# Side-chain swaps in a minibinder against an N-acetyltransferase domain

The starting design is a 64-residue minibinder that rests two helices and its C-terminal tail against the target, an N-acetyltransferase domain-containing protein. All structures and outcomes here are computed, not measured.

Target: MIKFISADDVLPLRNTILREGRLTLDECRFKGDDGESAFHLGYYAGDELVCVASFHLQQHPEFEGAGYQLRGMATAATYQGKGIGNQLVNFAIVYMRGQKVNYVWCNARKVAAKFYASLGFEIISEEFDIPGIGPHYVMYLKIQ

Starting binder: MSDYSDAELERMAEAFFASLDDPDADEAYLSILEILERAGTPRAKELLRRVVDRYANQTGYDDF

The two are predicted to dock like this:
Amino acid sequence: MIKFISADDVLPLRNTILREGRLTLDECRFKGDDGESAFHLGYYAGDELVCVASFHLQQHPEFEGAGYQLRGMATAATYQGKGIGNQLVNFAIVYMRGQKVNYVWCNARKVAAKFYASLGFEIISEEFDIPGIGPHYVMYLKIQ
Amino acid sequence: MSDYSDAELERMAEAFFASLDDPDADEAYLSILEILERAGTPRAKELLRRVVDRYANQTGYDDF
Repeated sequence: MIKFISADDVLPLRNTILREGRLTLDECRFKGDDGESAFHLGYYAGDELVCVASFHLQQHPEFEGAGYQLRGMATAATYQGKGIGNQLVNFAIVYMRGQKVNYVWCNARKVAAKFYASLGFEIISEEFDIPGIGPHYVMYLKIQ
Repeated sequence: MSDYSDAELERMAEAFFASLDDPDADEAYLSILEILERAGTPRAKELLRRVVDRYANQTGYDDF
């Protein structure tokens, strides 16, 4: 079951999945998590929150119109590879279409590019490296 | 061949964390990253992981 959740609710999975538990929960906050139009989604398997993603209203410099940046996509290890992330992002796309949003984008790590491509995101940049973090693409999905 | 003790590296990392919202955070990140990578001690490696994580969280370059 997919629900809108709080900025606080995403923090445990962000830490566990994206940061290997290295941070405090508060340190897992992203700049913009509390932004006026920011929203967060969670996928529940029963009572267990097993997938999260966050969406910040943030125009990409190269595009026109209303755009959201997708950040912090994280799925619990035992639930990965089951299409749960796909369901969460598709729900977000339907929601954003109803809000007259024009696109969603992310700074996708290269290792995640196939996941986002499977959702219909397109690579729109050359590969770029962030020292210490690794290679990335900007990936983009037009909301029609 | 680190020019800095582990204690000095810890103080540098704390200063970086306090400055994450500053306009020169990108330059500070590259500087502390180079220092920690060069040092290579077990403590420097631990600090490096935290520095990278905190920077990624603030800048949006670590979306899955």

On binder helix 2, Tyr29, Leu30 and Leu33 meet the target's loop around Pro131. Helix 3 runs past target Arg19, Arg22, Leu23 and Glu27. In the tail, Tyr61 lies against target Phe128 and Ile130, while Asp62 and Asp63 pair with target arginines. Below, residues belong to the binder unless marked as the target's, and the parent sequence is the best design so far.

## Round 1: arginine 49 to lysine, arginine 54 to alanine

This variant is predicted to bind about as well as the parent sequence, which stays. Lys49 still touches target Arg22, while Ala54 gives up a salt bridge to target Glu27, suggesting that bridge is dispensable here.

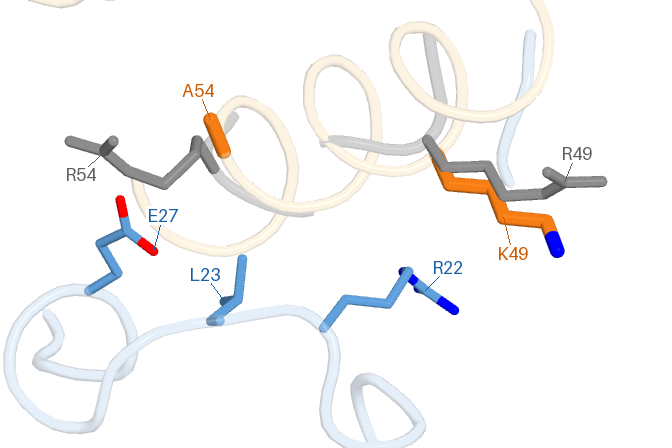
Arginine 49 to lysine and arginine 54 to alanine (old side chains gray, new orange), with target Arg22, Leu23 and Glu27 in blue. In every panel, a dashed line is a polar contact in that particular model; the text follows the consensus of the predictions, so the two can differ.

## Round 2: valine 52 to isoleucine, phenylalanine 64 to alanine

The double swap boosts predicted affinity and is carried forward. Ile52 keeps valine's contacts with target Gly132 and Ile133. Phe64 lay against target Met73 and Ala112; Ala64 instead meets target Cys106 and Tyr116 and hydrogen-bonds to target Arg109 through its backbone. Asp63 gains backbone bonds to target Gly72 and Met73. A smaller terminus may let the tail settle, though neither swap is tested alone.

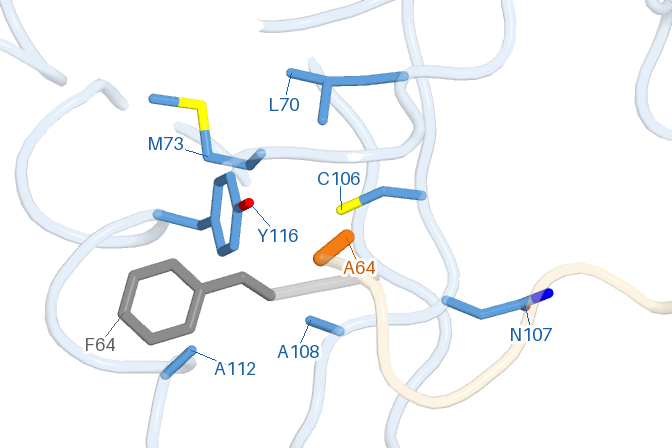
Phenylalanine 64 to alanine, with target Met73, Cys106 and Tyr116.

## Round 3: leucine 33 to isoleucine, aspartate 53 to glutamate, asparagine 57 to lysine

When you put these in, predicted affinity falls sharply, and no reliable binding pose emerges. Asn57 had hydrogen-bonded to target Arg19, Glu27 and Arg71. Lysine might be repelled by those arginines, but the other swaps could also be responsible.

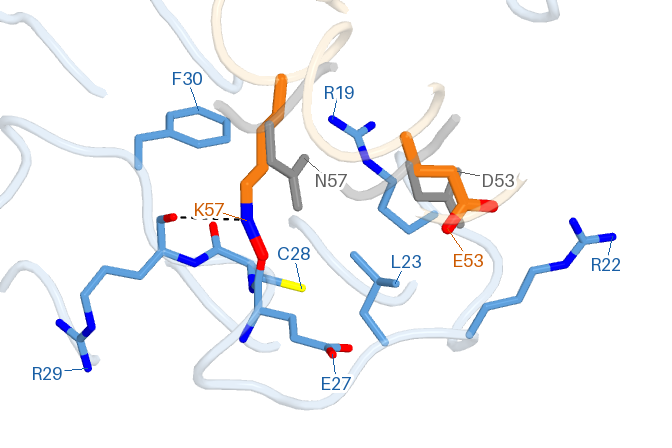
Asparagine 57 to lysine and aspartate 53 to glutamate, with target Arg19, Arg22 and Glu27.

## Round 4: arginine 50 to tyrosine, aspartates 62 and 63 to serine

The prediction here is strongly affinity-reducing. Tyr50 still reaches target Glu27, but the serines lose salt bridges to target Arg19 and Arg71, and the backbone bonds to target Gly72 and Met73 disappear. Ala64 also leaves target Cys106, suggesting a dislodged tail.

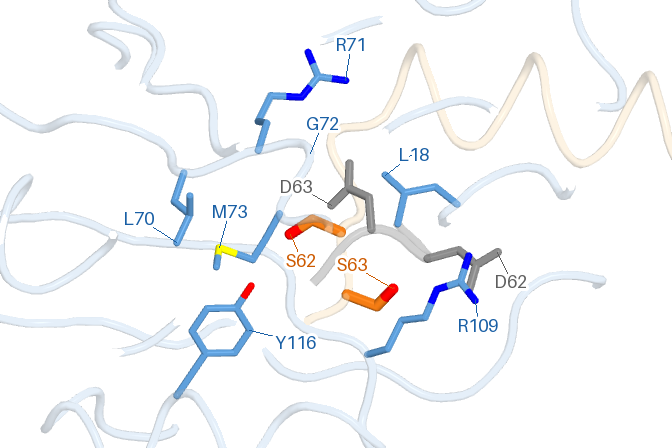
Aspartates 62 and 63 to serine, with the old binder overlaid on the new pose near target Arg71, Met73 and Arg109.

## Round 5: arginine 50 to leucine

With Leu50, modelled association is disfavored relative to the parent sequence. Arginine made a salt bridge to target Glu27 and a hydrogen bond to the backbone of target Arg22. Leucine can form neither and only grazes the surface, which probably explains the loss.

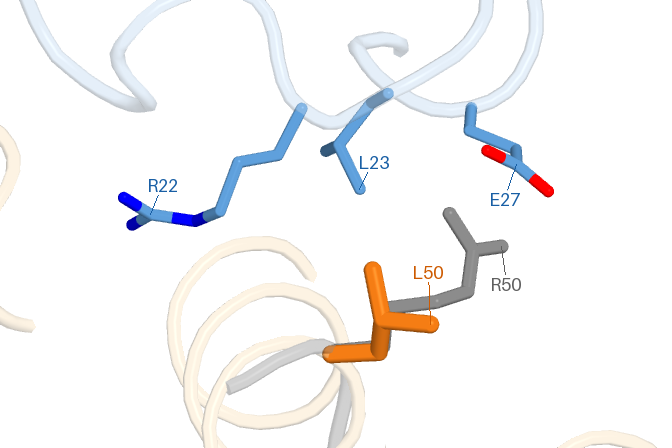
Arginine 50 to leucine, with target Arg22, Leu23 and Glu27.

## Round 6: aspartate 53 to asparagine, alanine 56 to glycine, alanine 64 to serine

This variant is modelled as a weaker binder. Asn53 trades the salt bridge with target Arg22 for hydrogen bonds, Gly56 loses a backbone bond to target Arg71, and Ser64 adds a bond to target Leu70. The new bonds may not repay the lost charge and glycine's tendency to loosen helices.

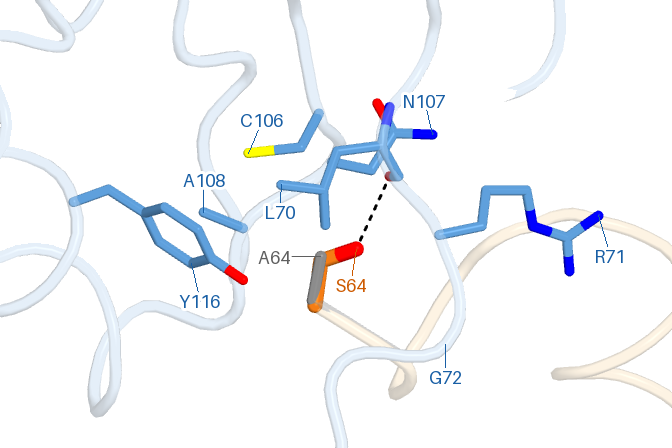
Alanine 64 to serine, with target Leu70, Cys106 and Tyr116.

## Round 7: aspartate 62 to serine, alanine 64 to glutamine

The pair severely compromises predicted affinity. Ser62 loses target Arg19 and Ile133, while Gln64 loses target Cys106 and Arg109 and lies against target Met73, as phenylalanine did. Glutamine may be too long for alanine's niche.

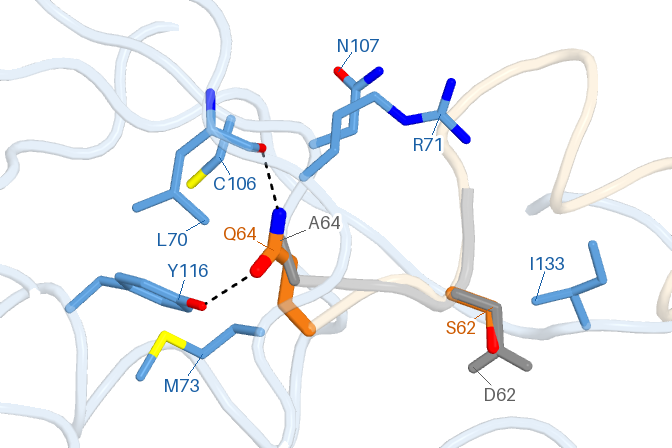
Aspartate 62 to serine and alanine 64 to glutamine, with target Met73, Tyr116 and Ile133.

## Round 8: arginine 54 to histidine, aspartate 63 to tyrosine

When you make these swaps, expected affinity falls. His54 touches target Glu27 without a salt bridge, and Tyr63 loses aspartate's hold on target Arg71, Gly72 and Met73. Since round 1 tolerates losing Arg54, the tail swap is the likelier cause.

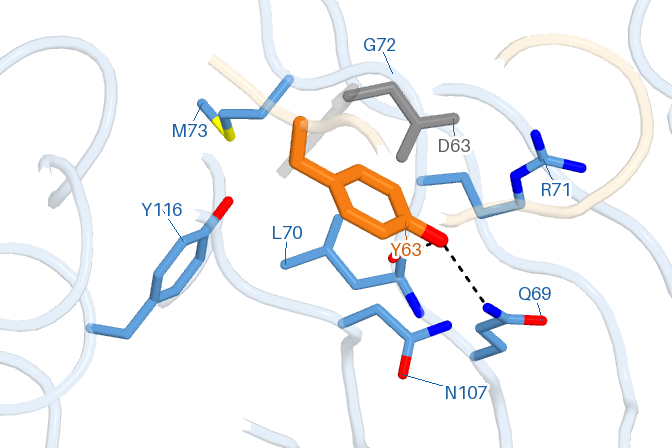
Aspartate 63 to tyrosine, with target Arg71, Gly72 and Met73.

## Round 9: aspartate 53 to valine, tyrosine 55 to lysine

The computed verdict is a large loss of affinity, with no dependable pose. Valine cannot replace Asp53's salt bridge to target Arg22, and Tyr55 had only brushed target Ile130 and Ile133. A more positive helix 3 may suit this arginine-rich site poorly.

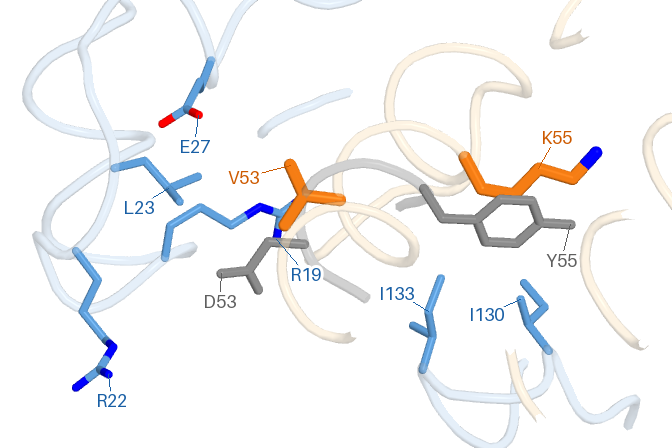
Aspartate 53 to valine and tyrosine 55 to lysine, with target Arg22, Ile130 and Ile133.

## Round 10: tyrosine 29 to histidine, asparagine 57 to glutamine, alanine 64 to leucine

For this binder, predicted association is heavily disfavored, and its placement is uncertain. Tyr29 had bonded to the backbone of target Pro131. Losing that bond, overreaching at position 57 or crowding the terminus could each contribute.

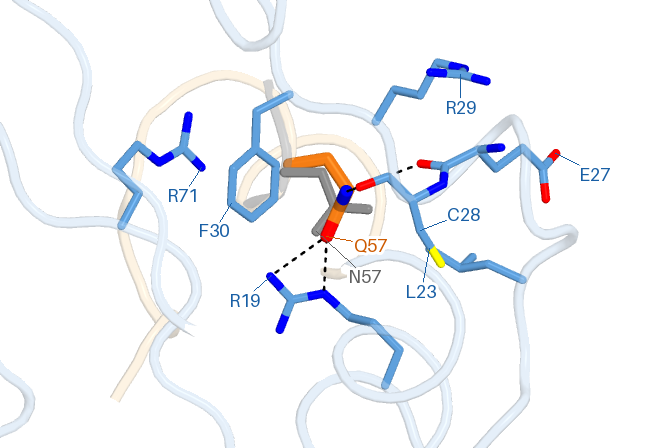
Asparagine 57 to glutamine, with target Arg19, Glu27 and Phe30.

## Round 11: alanine 25 to methionine

The Met25 variant is predicted to be an improved binder and becomes the parent sequence. Neither residue at this helix 2 position steadily touches the target, and Ala56 loses its backbone bond to target Arg71. The contacts don't explain the gain.

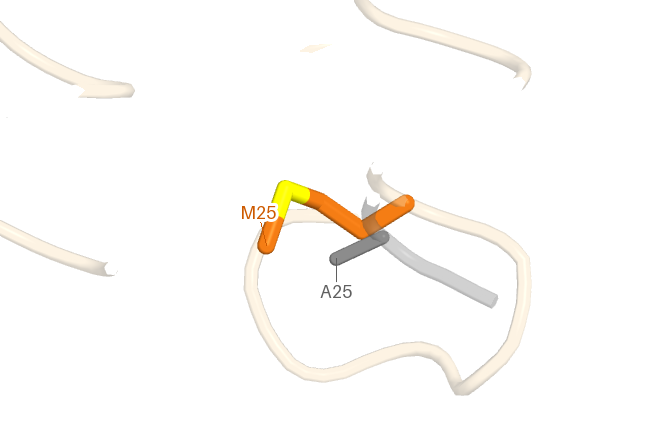
Alanine 25 to methionine, with no target residue close enough to draw.

## Round 12: arginine 50 to histidine, glutamine 58 to alanine, aspartate 62 to asparagine

These swaps boost predicted affinity, and all three are kept. His50 rests on target Leu23 and hydrogen-bonds to target Glu27, a polar link leucine lacked. Position 58 makes no lasting contact either way. Asn62 loses the salt bridge but keeps backbone bonds to target Arg19 and His136 and packing against target Ile133, so shape may matter more than charge there. No single swap can take the credit.

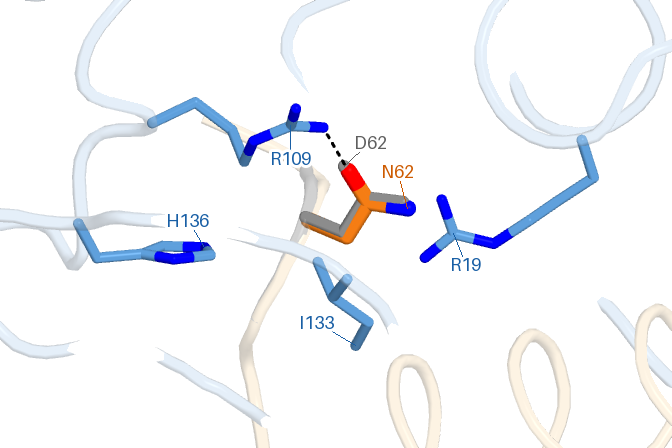
Aspartate 62 to asparagine, with target Arg19, Ile133 and His136.

## Round 13: arginine 54 to lysine, tyrosine 61 to serine

When you introduce this pair, modelled affinity drops steeply. Lys54 preserves the salt bridge to target Glu27. Ser61 reaches target His136 but loses the ring's packing against target Asn107, Phe128 and Ile130, and neighboring Gly60 and Asn62 shed contacts too. The missing ring is the likelier cause.

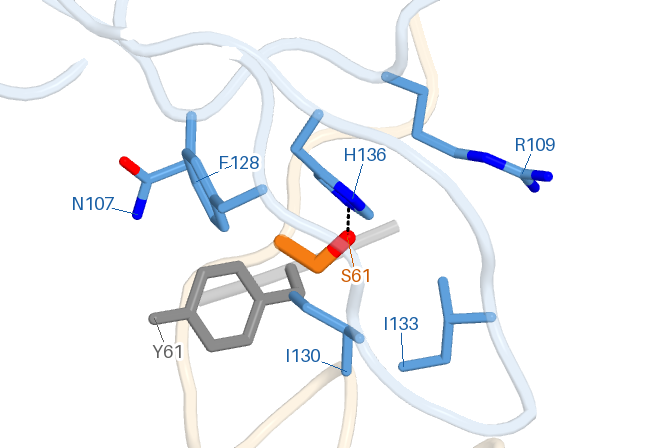
Tyrosine 61 to serine, with target Phe128, Ile130 and His136.

## Round 14: isoleucine 52 to threonine

The prediction for Thr52 is roughly affinity-neutral, so Ile52 stays. Threonine also sits against target Gly132 and Ile133, suggesting that a similarly branched side chain suffices.

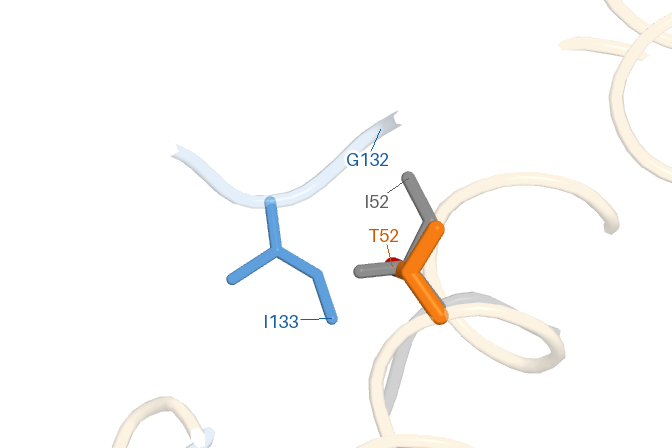
Isoleucine 52 to threonine, with target Gly132 and Ile133.

## Round 15: leucine 33 to serine

With Ser33, computed association is strongly disfavored. Leucine covered target Pro131 and Gly132; small, polar serine holds neither, and Tyr29 stops packing against that proline. This hydrophobic contact appears to anchor helix 2.

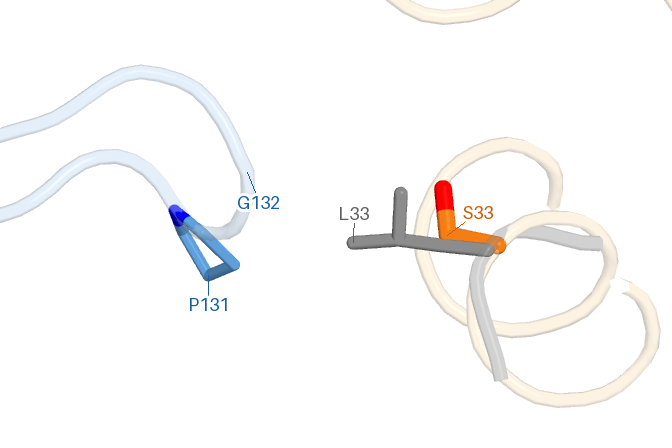
Leucine 33 to serine, with target Pro131 and Gly132.

## Round 16: aspartate 53 to serine, arginine 54 to leucine, alanine 64 to glycine

This variant is predicted to bind less well. Salt bridges to target Arg22 and Glu27 vanish, and Gly64 loses alanine's packing against target Cys106 and Tyr116. Both the acid and the terminal methyl may matter.

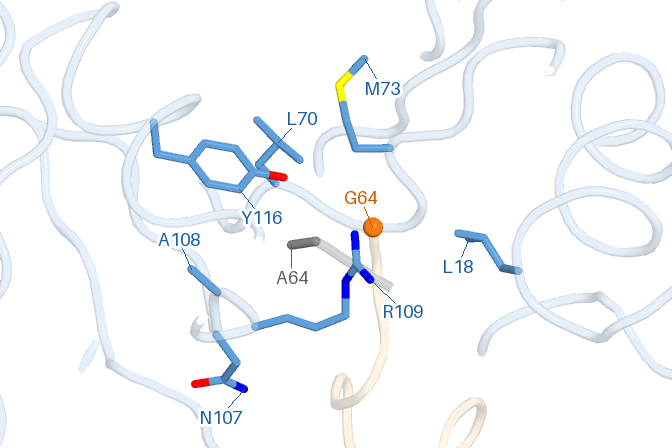
Alanine 64 to glycine, with target Arg109 and Tyr116.

## Round 17: isoleucine 52 to valine, alanine 56 to leucine

These swaps greatly compromise expected affinity. Val52 loses target Gly132. Leu56 gains packing against target Arg19 and Ile133, but Tyr61 loses target His136 and Asn62 its bond to target Arg19. Bulk at position 56 may push the tail aside.

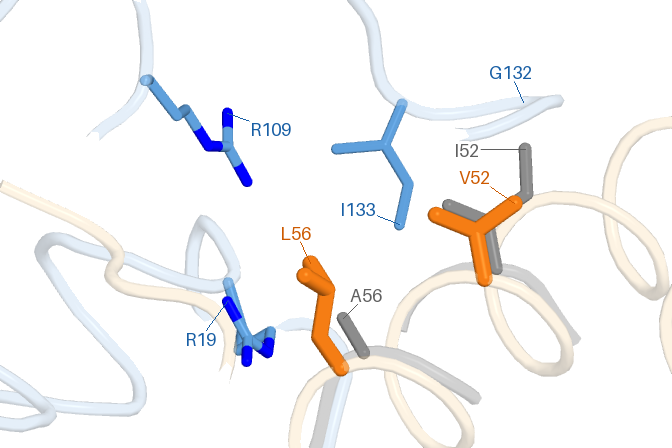
Isoleucine 52 to valine and alanine 56 to leucine, with target Arg19, Gly132 and Ile133.

## What this target wants from a binder

The best design comes from round 12 and is predicted to bind far better than the start, with a confidently modelled interface. It carries Met25, His50, Ile52, Ala58, Asn62 and Ala64.

Final binder: MSDYSDAELERMAEAFFASLDDPDMDEAYLSILEILERAGTPRAKELLRHVIDRYANATGYNDA

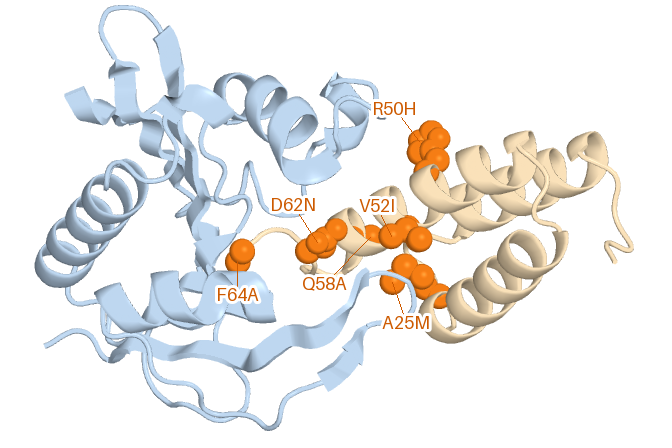
The final complex, with the target pale blue, the binder pale orange and side chains changed from the start as orange spheres.

The predictions favor a closely fitted tail: an aromatic ring at 61 against target Phe128 and Ile130, asparagine or aspartate at 62, aspartate at 63 for target Arg71, and alanine at 64. On helix 2, they favor leucine at 33 against target Pro131 and, for unclear reasons, methionine at 25. Helix 3 does best with a polar partner for target Glu27 at 50, aspartate at 53, alanine at 56 and asparagine at 57, while 49, 52 and 54 look more forgiving.

They disfavor serine at 33 and leucine at 50. Less certainly, because these swaps come in combinations, they also argue against removing the acids at 53 and 63, shrinking 61 or 62, lengthening 57, or adding bulk at 56 or 64.